# Antibody Fv design against a Xanthomonadaceae aldehyde-activating protein

A threonine in a loop between two helices is the landmark of this site, with heavy-chain side chains of the starting antibody gathered around it. The target is an aldehyde-activating protein from Xanthomonadaceae, possibly a single domain of it. The binder is an Fv made of a heavy chain (HC) and a light chain (LC). All structures and binding effects here are computed, and none is measured.

Target sequence: MRQEATPLPLSIPACQPGHRPQLVTTHGAPHRYRIGGPAPATFHIECCRCGKATTPSTSRALTEGRWTEPTGQHRIPLSHLSRAREQLFAHLATAAHAA

Starting Fv: VH: QVQLQESGAELVRPGASVKLSCKASGYTFDDDYINWVKQRPGQGLEWIGNIDLDNGKINYNQKFKDKATLTVDKSSNTAYIQLSSPTSEDSAVYYCTRYENFIEYWGQGTTLTVSA VL: DIQLTQSPALMSASPGEKVTMTCSASSSVDLYYWYQQKPRSSPKPWIYLIARVASGVPARFSGSGSGTSYSLTISSMEAEDAATYYCQQAQSTPYTFGGGTKLELK

Co-folded model of the target and the binder:
């Protein structure tokens, strides 16, 4: 998997003053969840100073909405990203077979 | 697999405080919230608030701040909603909900009936 | 608070008909959800955001919209689609739901 980090869009406020959250685009899939053709790009937002991220998603809009959600319920610890990504790709693999 | 098991139906008199429960089972995330949603017949759905299962942080819908009290018991992975001074307007189905990644899980709902 | 107005409140469709229902927000919303609810069941997540259908949702369902106006479309009505559909916003607290659109089989 290959990742690209960019600053948040200007319309998305930073989590706290002085923090520099990043929008991360991930290309490729976890090894066990290869689903045939090229894996879809996935997105998440993370901040190393907060130690928080959104769960990976194939939707940029959902990712941005989860980051800005005011209660914080759609943010996870950075250490949980790998498991969240595997869960996403397990779901994508199941949906591909059901089609 | 995450499951949300809500407590059984309740019939209470007006003014008799009631406490409903929502137990999360399966894989547990310390960073997850439990949301509570009220549904009256014919009235649609209202978000009451949420509570962090790990640290007990609460976000209330201001409409329910004086009616509902959200708590958690971290050791049993159970969230609670307590309704103070129930009236007939509190008769509803109460759902708890939780996200795991992109998947939203709903409890089966608890019917509360407040009768004279 | 962001108010969501769903229309119509009640509608009927025969098998095979195209169904469209709408959700209007009092302020611009980028983060919204659709739910399907059948009698004696909890609401089920149906469409995330504009157009992402949930796992297990038939391909005949789609969503669209932008700003303050969003819609859910069924390309060809089936009997199992009879239900009440709710939209929800999570743009700001309190989260709010639309009043629902009850879809009946004609």
């Amino acid at each position: 998997m290959r990742q690209e980090a960019t600053p948040l869009p200007l319309s998305i406020p930073a989590c706290q003053p002085g923090h520099r959250p990043q929008l991360v685009t991930t290309h490729g899939a976890p090894h066990r969840y290869r689903i045939g053709g090229p894996a879809p790009a996935t997105f998440h937002i993370e901040c190393c100073r907060c130690g928080k991220a959104t769960t990976p998603s194939t939707s940029r809009a959902l990712t941005e909405g989860r980051w800005t959600e005011p209660t914080g319920q759609h943010r996870i610890p950075l250490s949980h990203l790998s498991r969240a990504r595997e869960q996403l790709f397990a779901h994508l693999a199941t949906a591909a077979h059901a089609a | 697999q995450v499951q949300l098991q809500e407590s059984g139906a309740e019939l209470v008199r007006p003014g008799a405080s009631v406490k409903l429960s929502c137990k999360a089972s399966g894989y547990t995330f310390d960073d997850d919230y439990i949301n509570w949603v009220k549904q009256r017949p014919g009235q649609g759905l209202e978000w009451i608030g949420n509570i962090d299962l790990d640290n007990g942080k609460i976000n209330y819908n201001q409409k329910f701040k004086d009616k509902a009290t959200l708590t958690v018991d971290k050791s049993s992975n159970t969230a609670y909603i307590q309704l103070s001074s129930p009236t007939s307007e509190d008769s509803a189905v109460y759902y708890c909900t939780r996200y795991e990644n992109f998947i939203e899980y709903w409890g089966q709902g608890t019917t509360l009936t407040v009768s004279a | 608070d962001i108010q969501l107005t769903q229309s119509p409140a009640l509608m009927s469709a025969s098998p095979g008909e195209k169904v469209t229902m709408t959700c209007s927000a009092s302020s611009s919303v980028d983060l919204y959800y659709w739910y399907q609810q059948k009698p004696r069941s909890s609401p089920k997540p149906w469409i995330y955001l504009i157009a992402r259908v949930a796992s297990g949702v038939p391909a005949r369902f789609s969503g669209s919209g932008s700003g303050t106006s969003y819609s859910l479309t069924i390309s060809s009505m089936e009997a199992e689609d009879a239900a009440t559909y709710y939209c929800q916003q999570a743009q700001s607290t309190p989260y709010t739901f639309g009043g629902g659109t009850k879809l009946e089989l004609k």

Numbering runs sequentially along each chain, with no antibody scheme applied. The landmark threonine is target T71. Each round applies its swaps to the current lead, the best design up to that point.

## Round 1: HC Y33K

What HC Y33K is predicted to do to binding is weaken it. In the starting design, this CDR-H1 tyrosine hydrogen-bonds to the backbone of target T71 and lies against target G72 and Q73. With lysine, the complex cannot be modelled reliably. A flexible, charged chain is probably a poor substitute for a flat ring against this loop.

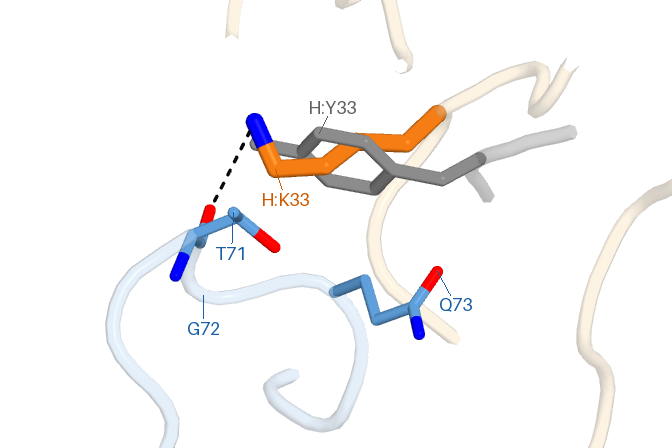
HC Y33K beside target T71, G72 and Q73, with the old side chain gray, the new one orange and the target's residues blue. Here and below, any dashes link polar atoms that lie close in one sampled model; the text counts only contacts that most of the models share.

## Round 2: HC K57H + LC S92D

HC K57H + LC S92D likely makes the binder neither tighter nor looser than the current lead. HC K57, in CDR-H2, only grazes target T71, and histidine finds no lasting contact. In CDR-L3, aspartate brushes target P70, where serine had no regular partner. LC Y95 gains a hydrogen bond to target T71. Both swapped positions seem peripheral, and neither swap is kept.

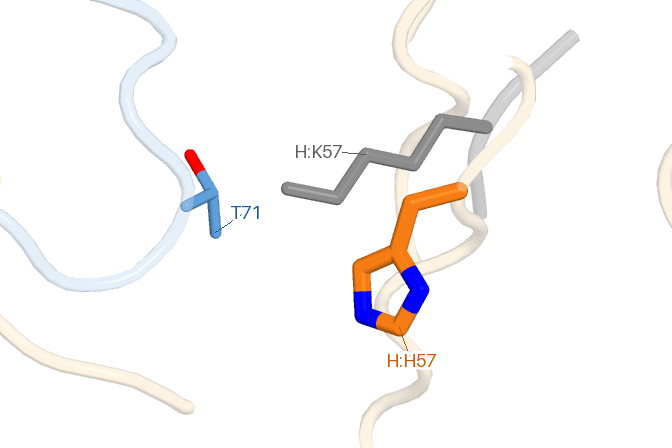
HC K57H beside target T71.

## Round 3: HC D31K + HC Y33T

HC D31K + HC Y33T is expected to weaken the complex. HC D31, in CDR-H1, lightly touches target R75, I76 and P77, and the variant has no dependable placement. Lysine reverses the charge near a target arginine, while threonine removes the ring that covers target G72 and Q73. Either could be responsible.

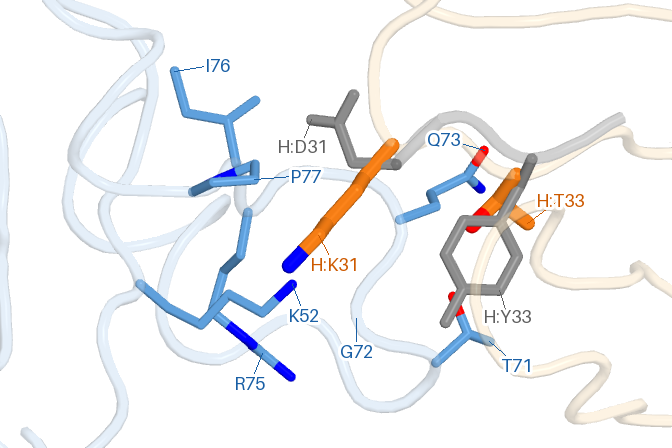
HC D31K + HC Y33T laid onto the earlier design's pose, with target K52, T71 to Q73 and R75 to P77.

## Round 4: LC L49G + LC T93E

The binder bearing LC L49G + LC T93E is predicted to stick to the target less well than the current lead. LC L49, in CDR-L2, rests on target L62, and LC T93, in CDR-L3, rests on target P70. The variant's pose is too uncertain to read. Glycine gives up a hydrophobic contact and glutamate may bring negative charge close to target E69, but these effects cannot be separated.

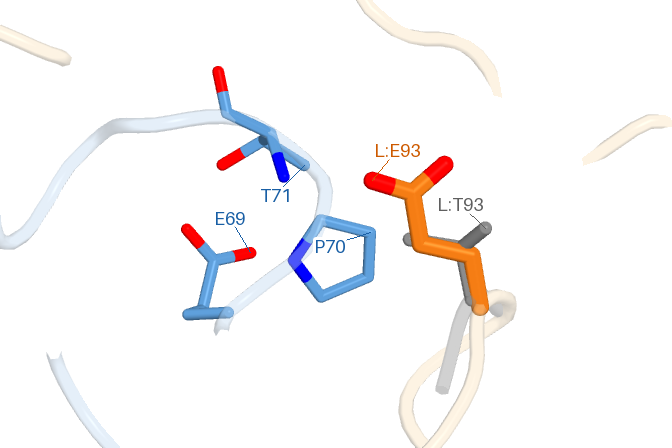
LC T93E laid onto the earlier design's pose, with target E69, P70 and T71.

## Round 5: LC D30T

What LC D30T is predicted to do to binding is strengthen it. The CDR-L1 aspartate has no consistent partner, whereas threonine settles against target A61 on a helix. A small, uncharged side chain with a methyl group plausibly suits that alanine better than a carboxylate does. LC L31 also reaches target H74, and LC R52 meets target H91. This design becomes the current lead.

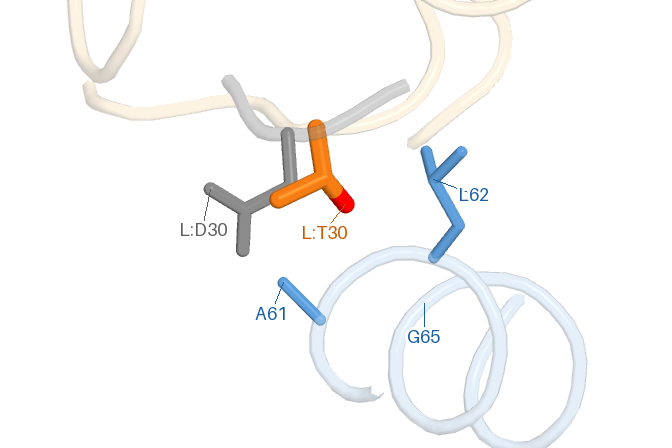
LC D30T with target A61, L62 and G65, the old binder laid onto the new pose.

## Round 6: HC Y33T + LC Y95R

HC Y33T + LC Y95R likely makes the binder much looser than the current lead. Both tyrosines hold the same target loop: HC Y33 covers T71 to Q73, while LC Y95, in CDR-L3, leans on E69 and hydrogen-bonds to E69 and T71. Without them, no trustworthy pose emerges. Arginine might in principle pair with target E69, but nothing suggests that it makes up for the lost rings.

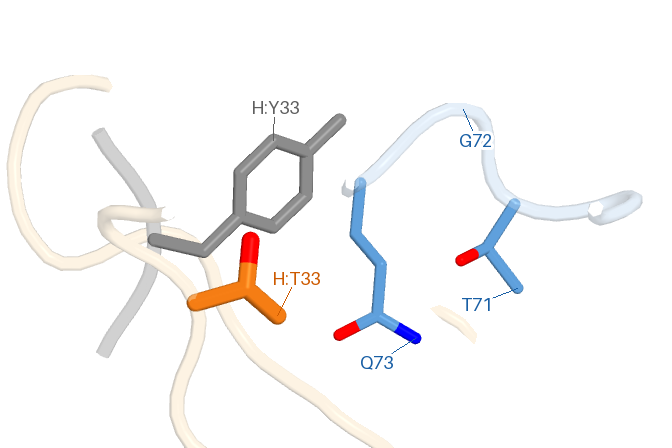
HC Y33T beside target T71, G72 and Q73.

## Round 7: HC Y33R + LC S92N

Note: HC Y33R + LC S92N is expected to weaken the complex greatly. Arginine keeps the hydrogen bond to the backbone of target T71 and still meets T71 and Q73, but it leaves G72 uncovered. LC N92 skims target P70 just as serine does, and LC L31 gains contact with target L62. The lost ring is the likelier cause, which suggests that the hydrogen bond alone is insufficient.

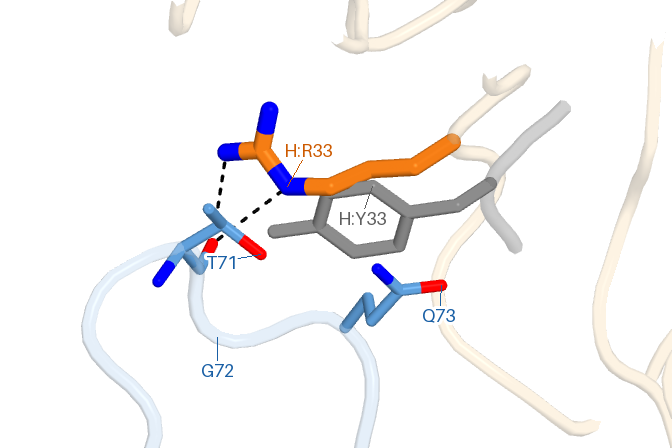
HC Y33R beside target T71, G72 and Q73.

## Round 8: HC E100F + HC N101Y

The binder bearing HC E100F + HC N101Y is predicted to stick to the target better than the current lead. In CDR-H3, HC E100 gives up a salt bridge with target R83, and the phenylalanine replacing it hydrogen-bonds to target Q87 through its backbone. HC N101 had hydrogen bonds to target T55 and Q87. Tyrosine instead spreads across target I76, H80, R83, A84 and Q87 and hydrogen-bonds to H80.

Next door, HC F102 gains a backbone hydrogen bond to target Q87 and contact with target L88 and H91, while LC L31 leaves target H74. Broad coverage of the helix face probably outweighs the lost polar contacts, although neither swap is tested alone. Both enter the current lead.

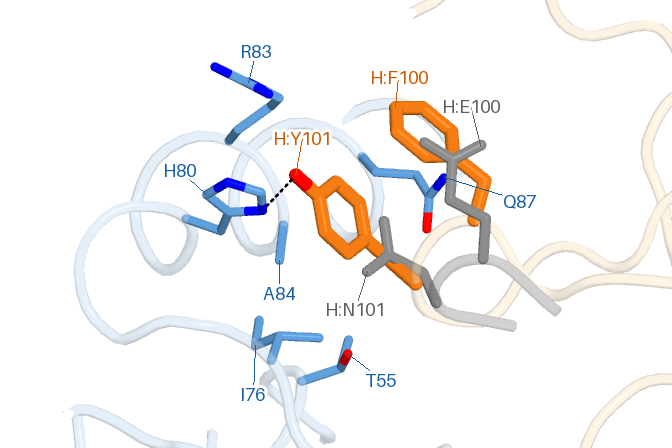
HC E100F + HC N101Y with target T55, I76, H80, R83, A84 and Q87.

## Round 9: HC Y101S + LC R52L

What HC Y101S + LC R52L is predicted to do to binding is weaken it. Serine offers only a hydrogen bond to target Q87 in place of the tyrosine's wide footprint. HC F100 and F102 lose their backbone bonds to that glutamine, and HC I103 loses contact with it. In CDR-L2, leucine drops the arginine's hydrogen bond to target T58 and only skirts target L62, L88 and H91. LC V53 gains a backbone bond to target H91, but this seems too little to offset the losses.

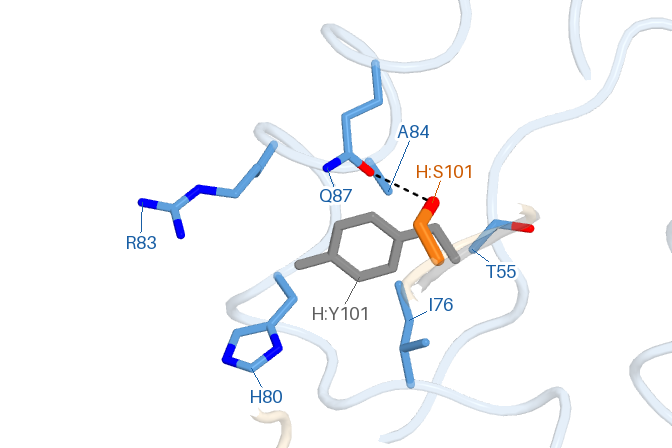
HC Y101S with target T55, I76, H80, R83, A84 and Q87.

## Round 10: LC Y33R + LC Y95S

LC Y33R + LC Y95S likely makes the binder far looser than the current lead. At LC position 33, in CDR-L1, tyrosine and arginine both just graze target H74. The visible change is at LC Y95, whose hydrogen bonds to target E69, T71 and Q73 vanish with serine, presumably too short to reach. HC K57 also loses a bond to the target T71 backbone, and LC T30 leaves target A61. The contacts point to LC Y95S without isolating it.

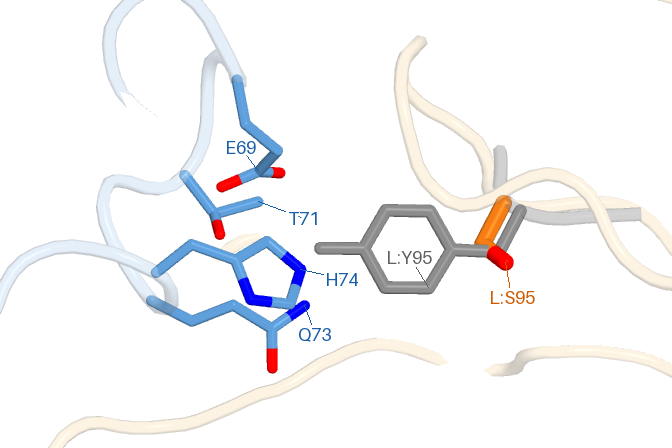
LC Y95S with target E69, T71, Q73 and H74.

## Round 11: HC Y33F + LC V53P

HC Y33F + LC V53P is expected to leave the strength of the complex about unchanged. Phenylalanine lacks the hydroxyl that bonds to the target T71 backbone, but it still lies over target G72 and Q73. In CDR-L2, proline makes a backbone hydrogen bond to target H91, which valine only brushes. The ring at HC position 33 appears to matter more than the hydroxyl, unless the new bond masks a loss. The current lead stays.

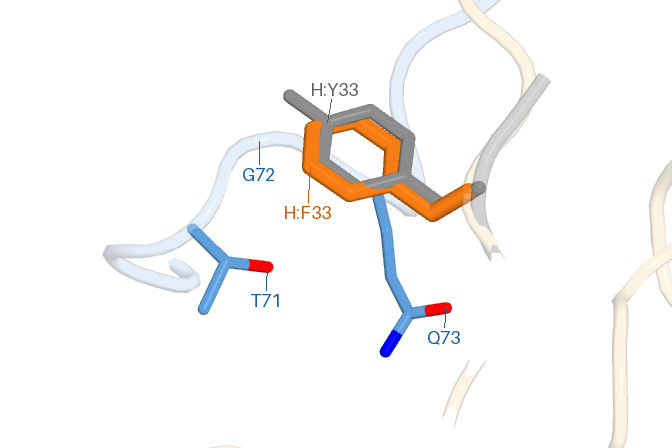
HC Y33F beside target T71, G72 and Q73.

## Round 12: HC Y33F + HC I103L

The binder bearing HC Y33F + HC I103L is predicted to stick about as well as the current lead. Phenylalanine again keeps the ring contacts and forgoes the hydrogen bond. In CDR-H3, leucine sits against target Q87 as the similarly sized isoleucine does. With no new bond to compensate this time, the hydroxyl looks dispensable. Neither swap is kept.

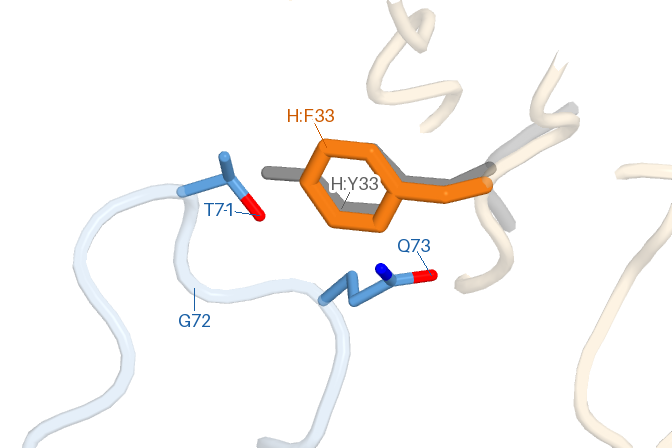
HC Y33F with target T71, G72 and Q73.

## Round 13: LC R52T

What LC R52T is predicted to do to binding is leave it roughly as is. Threonine loses the hydrogen bond to target T58 and only glances off T58 and H91. LC V53 gains a backbone bond to target H91, and contact with target A61 passes from LC T30 to LC L49. The arginine seems unnecessary, but the current lead retains it.

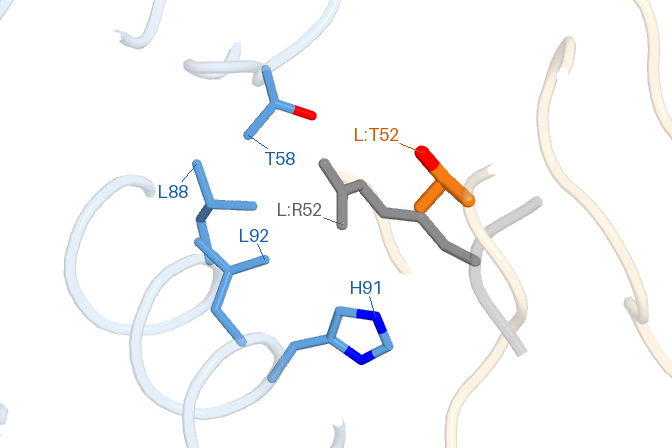
LC R52T with target T58, L88, H91 and L92.

## Round 14: HC Y33Q + HC Y101L

HC Y33Q + HC Y101L likely makes the binder much looser than the current lead. Glutamine hydrogen-bonds to target T71 and touches Q73, but uncovers G72. Leucine keeps much of the footprint of HC Y101 yet misses target H80. The CDR-H3 backbone bonds to target Q87 disappear, as does the HC K57 bond to target T71, while LC Y33 gains a bond to target H74. The loss of either ring could explain the result.

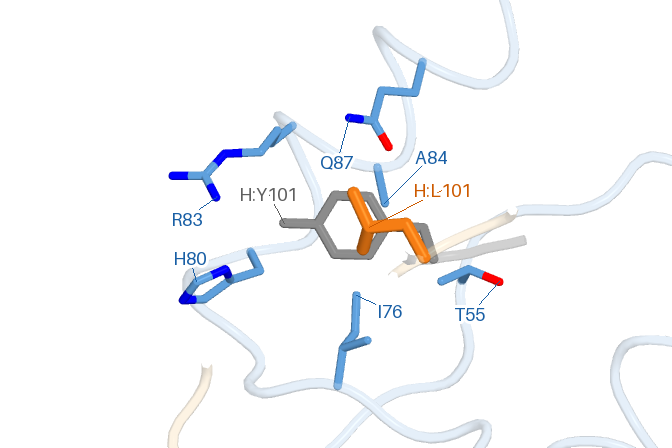
HC Y101L with target T55, I76, H80, R83, A84 and Q87.

## Round 15: HC Y101E + LC T93S

Note: HC Y101E + LC T93S is expected to weaken the complex sharply. Glutamate touches only target Q87 and forms no salt bridge with target R83. HC F100, F102 and I103 lose their links to that glutamine. LC S93 keeps the threonine's contact with target P70, and LC Y95 now also leans on target T71, so the heavy-chain swap is the more probable cause.

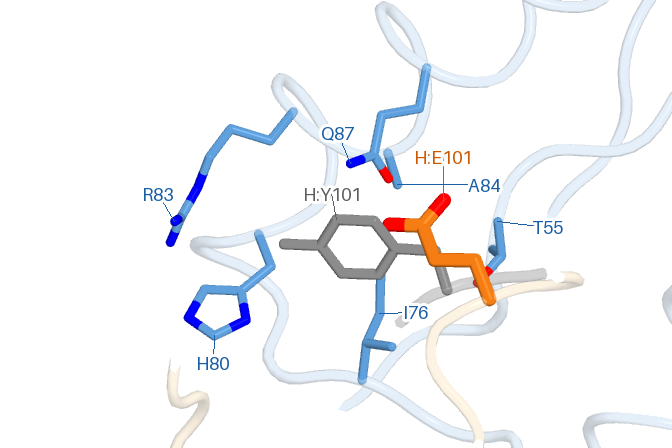
HC Y101E with target T55, I76, H80, R83, A84 and Q87.

## Round 16: HC Y101N + LC L31T

The binder bearing HC Y101N + LC L31T is predicted to stick far less well than the current lead. Restoring asparagine leaves only a backbone hydrogen bond to target R66, and HC F100 and F102 let go of target Q87. In CDR-L1, leucine spans target L62, G65, R66 and E69, while the shorter threonine scarcely reaches L62 and G65. Coverage shrinks on both helices, so both swaps may contribute.

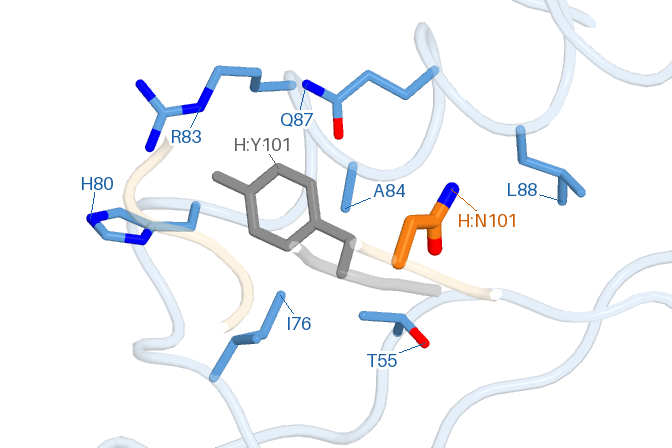
HC Y101N with target T55, I76, H80, R83, A84, Q87 and L88.

## Round 17: HC I103F + LC R52T

What HC I103F + LC R52T is predicted to do to binding is strengthen it. Phenylalanine keeps the isoleucine's contact with target Q87 and extends along the helix to H91. HC F102 shifts its side-chain contacts from target Q87, L88 and H91 to S57 and L62, and gains a backbone bond to target R66. LC T52 merely brushes target T58, where arginine made a hydrogen bond.

Since LC R52T alone makes little difference in round 13, the gain probably comes from HC I103F. Its ring appears to supply reach that isoleucine and leucine lack. Both swaps are kept.

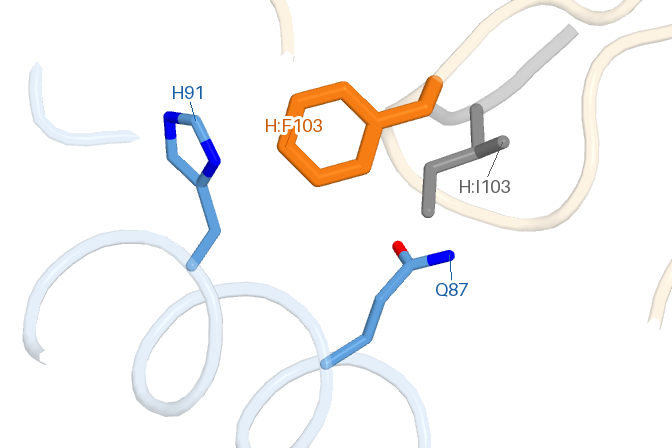
HC I103F beside target Q87 and H91.

## The resulting design

The best design overall comes from round 17 and carries HC E100F + HC N101Y + HC I103F + LC D30T + LC R52T. It is predicted to bind far better than the starting Fv, and its interface is modelled with confidence.

Final Fv: VH: QVQLQESGAELVRPGASVKLSCKASGYTFDDDYINWVKQRPGQGLEWIGNIDLDNGKINYNQKFKDKATLTVDKSSNTAYIQLSSPTSEDSAVYYCTRYFYFFEYWGQGTTLTVSA VL: DIQLTQSPALMSASPGEKVTMTCSASSSVTLYYWYQQKPRSSPKPWIYLIATVASGVPARFSGSGSGTSYSLTISSMEAEDAATYYCQQAQSTPYTFGGGTKLELK

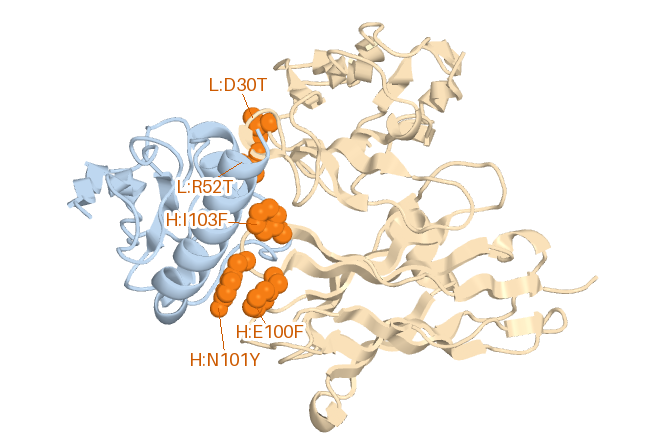
The whole final complex, with the target pale blue, the binder pale orange and side chains that differ from the start as orange spheres.

## What this target wants

At the target loop from E69 to H74, the predictions favor aromatic residues from both chains. HC position 33 needs a ring over target G72 and Q73, either tyrosine or phenylalanine. LC Y95 supplies hydrogen bonds to target E69, T71 and Q73. Around them, HC N35, N50 and Y99 also hold the loop, though they are untested.

Along the target helix from H80 to H91, the predictions favor an aromatic CDR-H3. Tyrosine at HC position 101 covers the helix and seems to position its neighbours, since their backbone bonds to target Q87 vanish in every variant that replaces it. Phenylalanine at HC position 103 extends the coverage to target H91.

Near the target helix from A61 to R66, the predictions favor threonine over aspartate at LC position 30 and, less certainly, leucine at LC positions 31 and 49. LC position 52 accepts arginine or threonine.

The main thing to avoid is trading the ring at HC 33, HC 101 or LC 95 for a non-aromatic side chain. Most of that evidence comes from paired swaps, but every such variant is predicted to bind more weakly, even when a hydrogen bond survives.